# Mutating a minibinder against an Asgard Holliday junction resolvase

The target is a Holliday junction resolvase from the Asgard group, or possibly one domain of it.

Target sequence: MTLVSGLGIQAERDLVHRFWSEGFAVLRAPASGGGTDLPRPDLIVGSVERQRFFVLEIKTIKRKVLYLQAEQIEGLIEFANRLGFEPVLGVKFKWQGKGFLFLKVPEQLEQVRDSANYKITLAEACRVGQSFGELIGAYRQEKVEDYLKEKE

Starting binder sequence: MALEFLKRLYKLLKESLEALKEEAKEKGYSKYYEEMIEFFEELLKEVKEQIKEEEKEEKEEEEKQ

This is the structural model for those sequences.
């Protein structure tokens, strides 16, 4: 496990363990050793049993709006497409009493006005995002009550 | 079922790497292709190591009776 600063390491580590506990294989992308500028996804996860295969970018943020560079999003989509996996953004808005919310990339992201860049607000992520359980297909009847119980 | 997924992933990565190299020949080698090829090669190495570890653990478990 590579040493990385900030609160995002613990949140990502917890998410990896959640995937493991649900029977997913998890591959963390290796750190860039060659000085590359190409954005790399954070996680590749999959379960043959569940037929769920994701390429994930993971973000933790203190503010209520996450801004995302077009190149990062386009790189995530390109990488996922070459594998035939689903590109997903997992975002945790800190100090809001919520766990990770997962968004289909790019269709559930908002476009920045007059820009190729993307954003996602806390409000929109809550409205259209999936909980972890919804993402992995654990709950065919996923409801707000069930979501709140799984928030830890 | 980690081994099954890892083997599937290895095959997909290898096929994708071969496709990337072919695209680079057709469209001209560039920094984009260099970085993508490097990334896929790094991922293949990591997956191959995980497959070997999973297979080794299975052998050791069988030998312990």
């Amino acid at each position: 496990m590579t040493l990385v600063s900030g609160l995002g390491i613990q949140a990502e580590r917890d998410l990896v363990h959640r995937f493991w506990s649900e029977g997913f294989a998890v591959l963390r992308a290796p750190a860039s050793g060659g000085g590359t500028d190409l954005p790399r996804p954070d996680l590749i996860v999959g379960s043959v049993e569940r037929q769920r295969f994701f390429v994930l970018e993971i973000k933790t943020i203190k503010r209520k709006v996450l801004y995302l560079q077009a190149e990062q999003i386009e790189g995530l989509i390109e990488f996922a497409n070459r594998l035939g996996f689903e590109p997903v953004l997992g975002v945790k808005f800190k100090w809001q009493g919520k766990g990770f919310l997962f968004l289909k990339v790019p269709e559930q992201l908002e476009q920045v006005r007059d820009s190729a860049n993307y954003k996602i607000t806390l409000a929109e992520a809550c409205r259209v995002g999936q909980s972890f359980g919804e993402l992995i297909g654990a709950y065919r009847q996923e409801k707000v009550e069930d979501y709140l119980k799984e928030k830890e | 079922m980690a081994l099954e997924f890892l083997k599937r992933l290895y095959k997909l990565l290898k096929e994708s790497l071969e496709a990337l190299k072919e695209e680079a020949k057709e469209k001209g080698y560039s920094k984009y292709y260099e970085e993508m090829i490097e990334f896929f090669e790094e991922l293949l190495k990591e997956v191959k190591e995980q497959i070997k570890e999973e297979e080794k653990e299975e052998k050791e478990e069988e030998e312990k009776q």

All structures and changes in binding described here are computed predictions, not measurements.

## The central patch and its borders

The first design puts F39→E into the starting binder, our initial reference. F39, on binder helix 2, packs against target A29, R40, P41 and F79. Predicted effect: strongly unfavorable for binding. No reliable pose emerges, probably because a charged carboxylate cannot replace an aromatic ring in this largely nonpolar pocket, even with an arginine nearby.

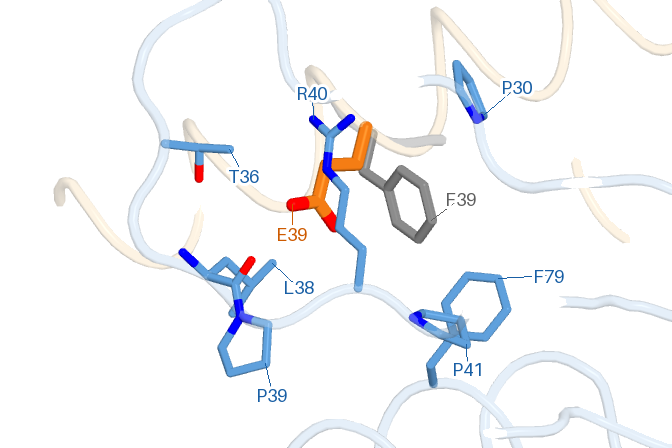
F39→E overlaid on the reference pose near target R40, P41 and F79, with the old side chain gray, the new one orange and target residues blue. These views use one predicted model apiece and draw its polar contacts as dashes; a bond that most other predictions lack is treated as absent in the text.

E23→Q alters a helix 1 glutamate that forms a salt bridge with target R82. After this mutation, the binder is predicted to hold the target far more loosely than the reference does. Its placement becomes uncertain. Glutamine keeps the size but drops the charge, so the charge appears to matter.

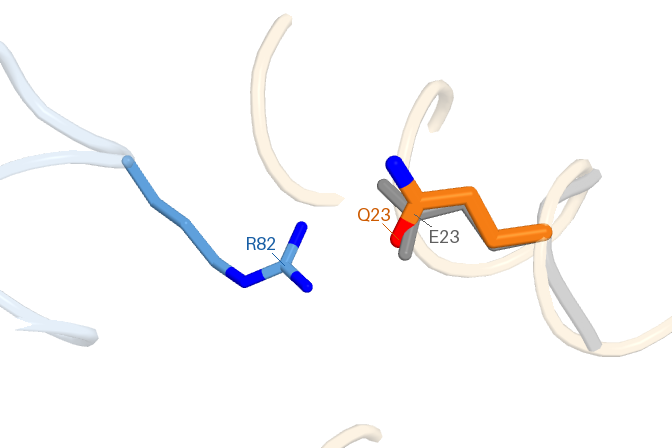
E23→Q overlaid on the reference pose beside target R82.

E46→L sits on helix 2, where the glutamate lies against target L27. Predicted binding by this variant trails that of the reference. The leucine meets target P30 instead, as does binder F39, while binder V47 leaves target L27 and binder E35 stops packing against target L38. The added hydrophobicity seems to shift the helix away from useful contacts.

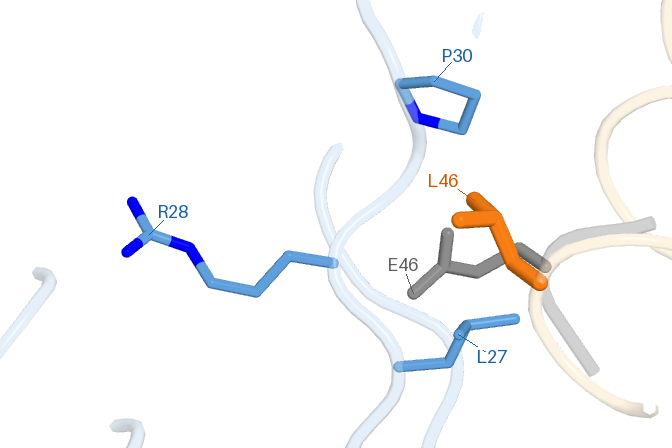
E46→L with target L27, R28 and P30.

L20→M replaces a helix 1 leucine resting on target R82. In the model, this mutation seems unfavorable to binding. Methionine still reaches R82, but binder E35 loses its packing on target T36 and its hydrogen bond to the backbone of target D37. Compact, branched leucine may seat the binder better than a flexible chain does.

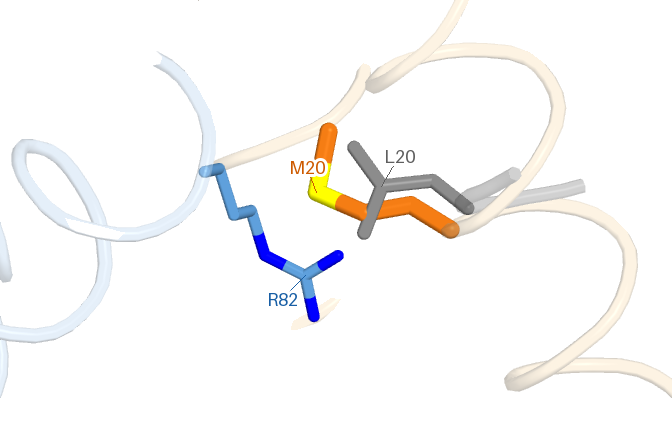
L20→M beside target R82.

L13→W enlarges a helix 1 residue that touches target L83. In this variant, the predicted association is much weaker than in the reference. The binder finds no dependable position, which suggests that the indole is too large for the space.

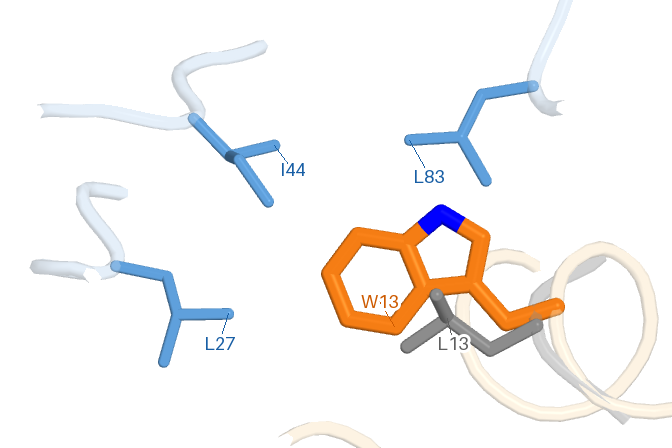
L13→W overlaid on the reference pose near target L27, I44 and L83.

## The ends of the interface and the helix 1 face

Y32→H changes a helix 2 tyrosine that packs against target L38 and hydrogen-bonds to target E78. The change is predicted to help, and this design becomes the reference. Histidine keeps the E78 bond and gives up the L38 contact; binder M36 gains packing on E78, while binder V47 loses target L27. The smaller ring may let this end of the helix settle closer to E78.

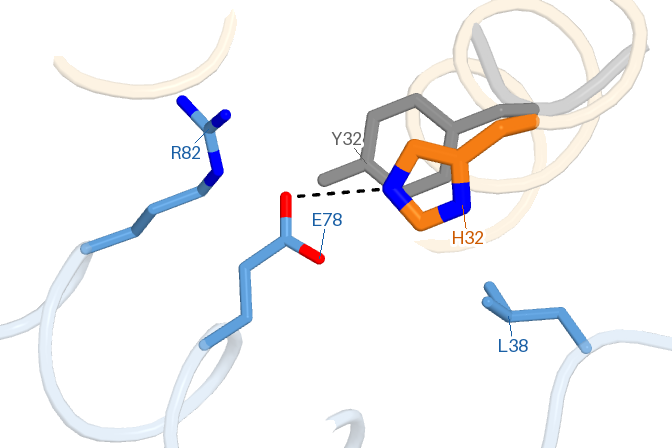
Y32→H with target L38, E78 and R82.

E38→Q removes the charge from a helix 2 residue that only grazes target R40. Predicted effect: neutral for binding, so the Y32→H reference stays. The glutamine makes no lasting target contact, and the original charge apparently contributes little.

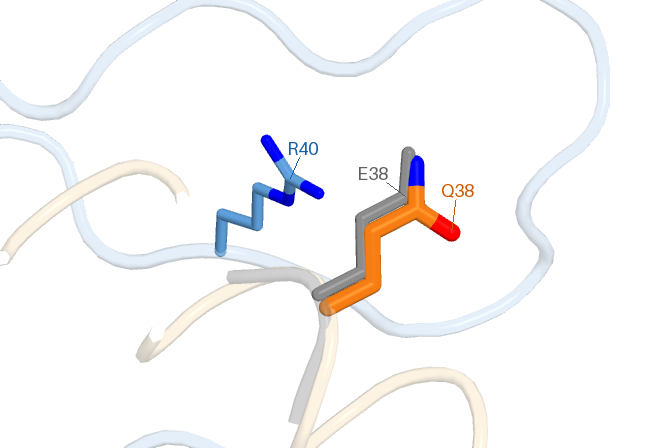
E38→Q near target R40.

L9→K falls on helix 1, where the leucine lies against target L83 and F85. With this mutation, the binder is expected to grip the target far less tightly than the reference does. No convincing complex forms in the model, plausibly because burying a charge among these nonpolar residues is costly.

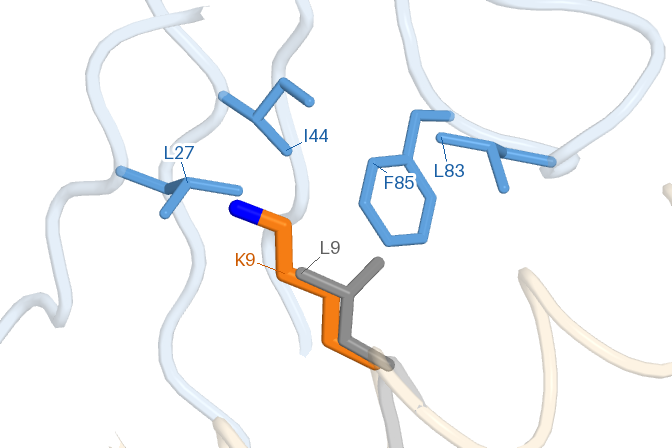
L9→K overlaid on the reference pose near target L27, I44, L83 and F85.

E4→Q lies near the start of helix 1, where the glutamate touches target V48. Computed binding resembles that of the reference, and the mutation is not kept. Glutamine makes the same contact, which presumably depends on the side chain's carbons more than on its charge.

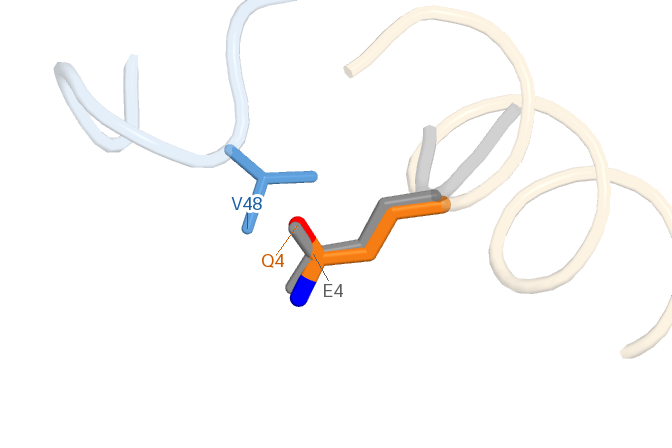
E4→Q beside target V48.

## Around target R82, F85 and R40

L20→W returns to the binder leucine that lies on target R82. This mutation appears, in prediction, highly unfavorable to binding. The pose is no longer well defined. Tryptophan can stack on arginine, but here its bulk probably crowds the site; together with the methionine result, this points to a need for leucine's shape.

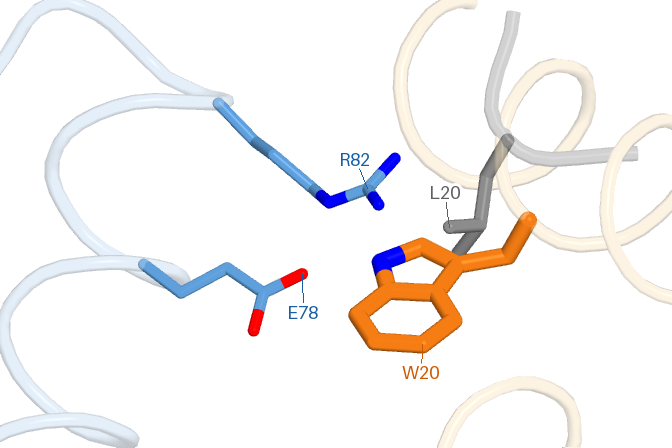
L20→W with target E78 and R82.

L12→F swaps a helix 1 leucine that contacts target F85. The variant's modelled attachment is much weaker than the reference's. It has no trustworthy pose. Although paired aromatic rings can be attractive, there may be no room for another rigid ring here.

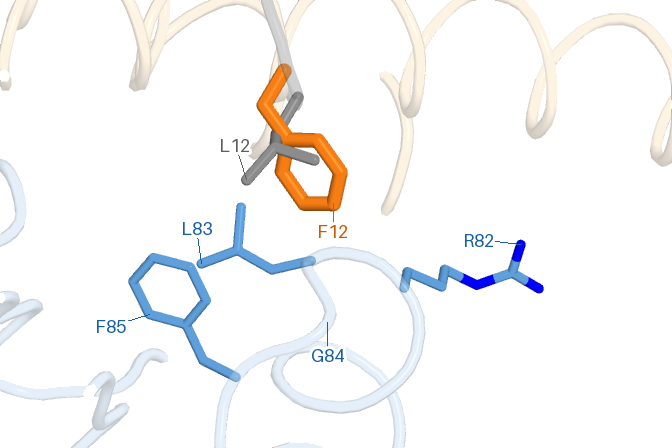
L12→F with target R82, L83, G84 and F85.

E42→S shortens the helix 2 residue that forms a salt bridge with target R40. The change is predicted to hurt. Serine only brushes target P30, and although binder V47 regains target L27, that does not seem to make up for the missing charge pair.

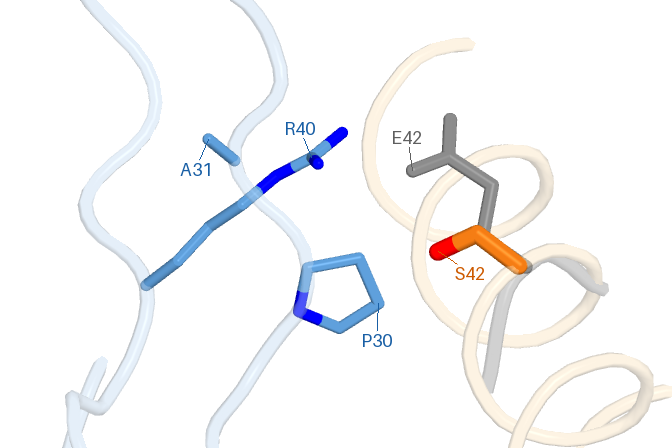
E42→S with target P30, A31 and R40.

L20→D puts an acid in place of the binder leucine packed against target R82. Predicted effect: strongly unfavorable for binding. The binder cannot be placed with confidence. Despite its complementary charge, aspartate likely lacks the nonpolar surface to cover the arginine's stalk, again suggesting that this position depends on a close fit.

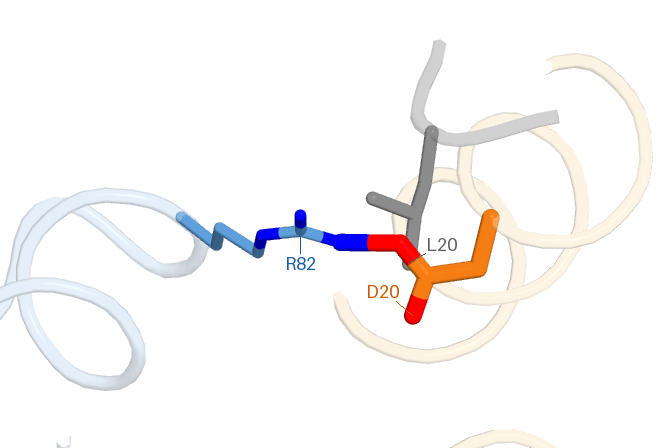
L20→D beside target R82.

E38→F introduces a ring where the binder glutamate makes only glancing contact with target R40. After this mutation, the binder is predicted to hold on more loosely than the reference. Phenylalanine finds no steady partner. Binder V47 regains target L27, but binder E42 loses its salt bridge to target R40 and binder E35 its bond to the backbone of target L38. Since glutamine is tolerated, the ring's disturbance of its neighbors is a likelier cause than the lost charge.

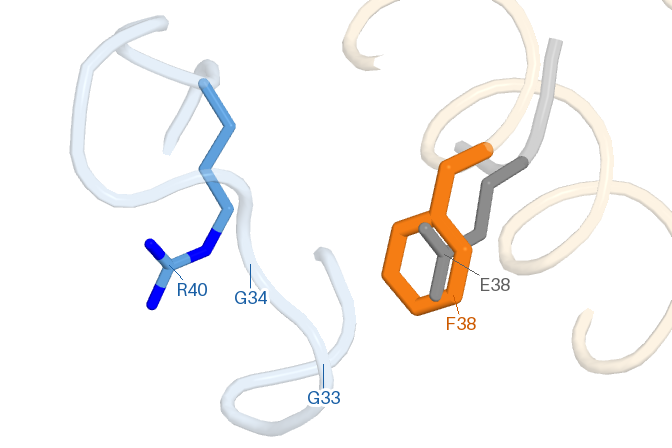
E38→F with target G33, G34 and R40.

## The target strands and the adjoining pocket

Q50→M changes a helix 2 glutamine that lightly touches target V26 and L27. Predicted binding is on a par with the reference, which is retained. Methionine packs against L27, as does binder V47, but extra nonpolar contact at this edge seems to add little.

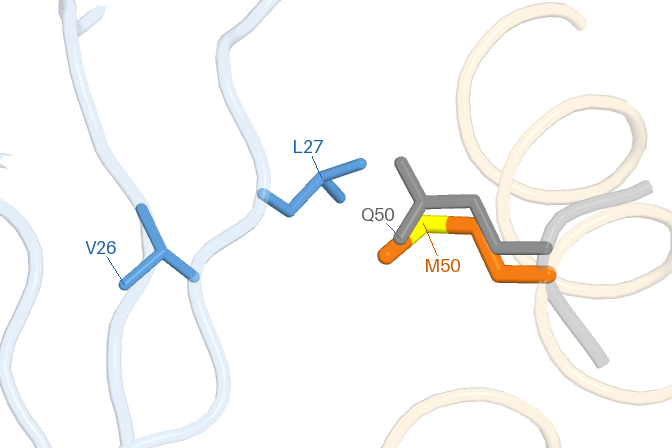
Q50→M with target V26 and L27.

F39→Y adds a hydroxyl to the binder ring that sits among target A29, R40, P41 and F79. The model suggests that this mutation is unfavorable to binding. Tyrosine loses A29 and keeps the other contacts. The milder penalty compared with glutamate fits a pocket that favors a ring and accommodates polar groups poorly.

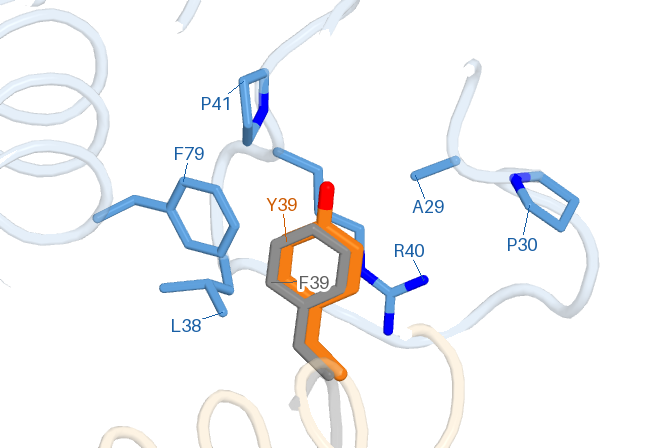
F39→Y with target A29, R40, P41 and F79.

F5→S removes a helix 1 ring that packs against target A25, V45, G46, F53 and F85. In this variant, the predicted association is stronger than in the reference, and the design, carrying Y32→H as well, becomes the new reference. Serine hydrogen-bonds to the backbone of target V48. Binder L6 now reaches target A25, and binder L9 and L43 reach target L27, while binder L9 leaves target L83 and binder F40 leaves target R82. For all its contacts, the phenylalanine may have been propping the helices away from the target's strands.

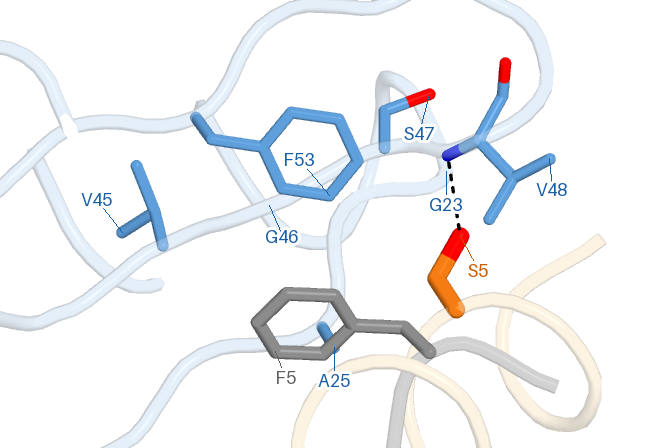
F5→S with target A25, V45, G46, V48 and F53.

## The target arginines

E23→M replaces the binder glutamate paired with target R82. The change is predicted to hurt badly. No credible pose remains. Methionine, like glutamine, has the length but no charge, which strengthens the inference that the salt bridge is needed.

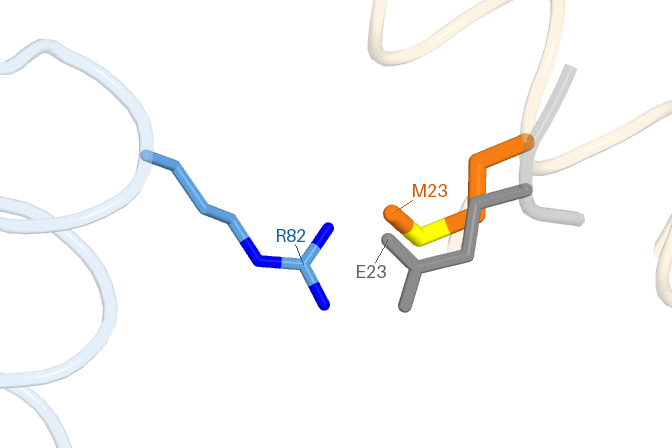
E23→M beside target R82.

E42→R reverses the charge of the binder residue that pairs with target R40. Predicted effect: strongly unfavorable for binding. The new arginine packs against target P30 but lies close to the like charge of R40. Binder L9 loses target I44, and binder E35 loses its bonds to the backbone of target D37 and L38. Repulsion on top of a lost salt bridge would explain a heavier penalty than serine's.

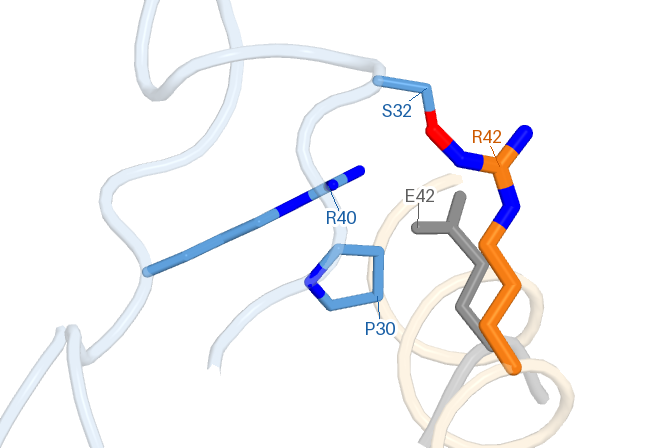
E42→R with target P30, S32 and R40.

## What the target favors

The best design carries Y32→H and F5→S. It has a confidently modelled interface and is predicted to bind far better than the starting binder.

Final binder sequence: MALESLKRLYKLLKESLEALKEEAKEKGYSKHYEEMIEFFEELLKEVKEQIKEEEKEEKEEEEKQ

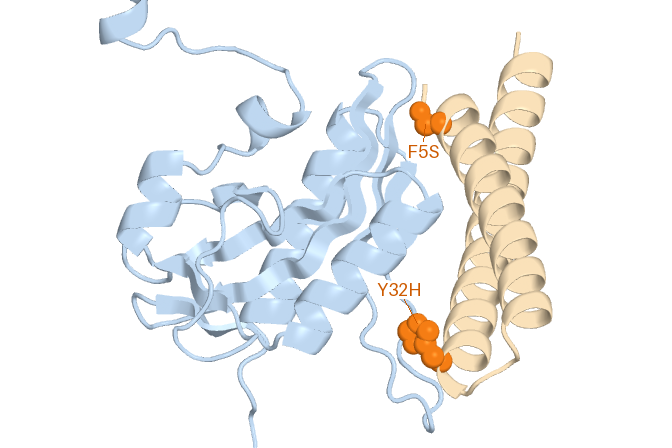
The final complex, with the target pale blue, the binder pale orange and the side chains that differ from the start shown as orange spheres.

The predictions favor a closely fitted nonpolar core. Binder L9, L12 and L13 cover target L27, I44, L83 and F85, and binder F39 fills the pocket by target P41 and F79. Binder M36, F40 and L43 also pack there, though they are untested. Around this core, the predictions favor glutamates at binder positions 23 and 42 to pair with target R82 and R40, and leucine at position 20 against R82.

At the ends, smaller hydrogen-bonding side chains do better in the models: serine at binder position 5 for the backbone of target V48, and histidine at 32 for target E78. Binder positions 4 and 38 tolerate glutamine, and position 50 tolerates methionine, without predicted gain.

The changes to avoid, by these predictions, are charge at binder position 9, polar groups at 39, larger rings at 12, 13 and 20, and loss or reversal of the charges at 23 and 42. Extra hydrophobicity at the rim is also disfavored at binder positions 38 and 46, where it appears to cost neighboring contacts.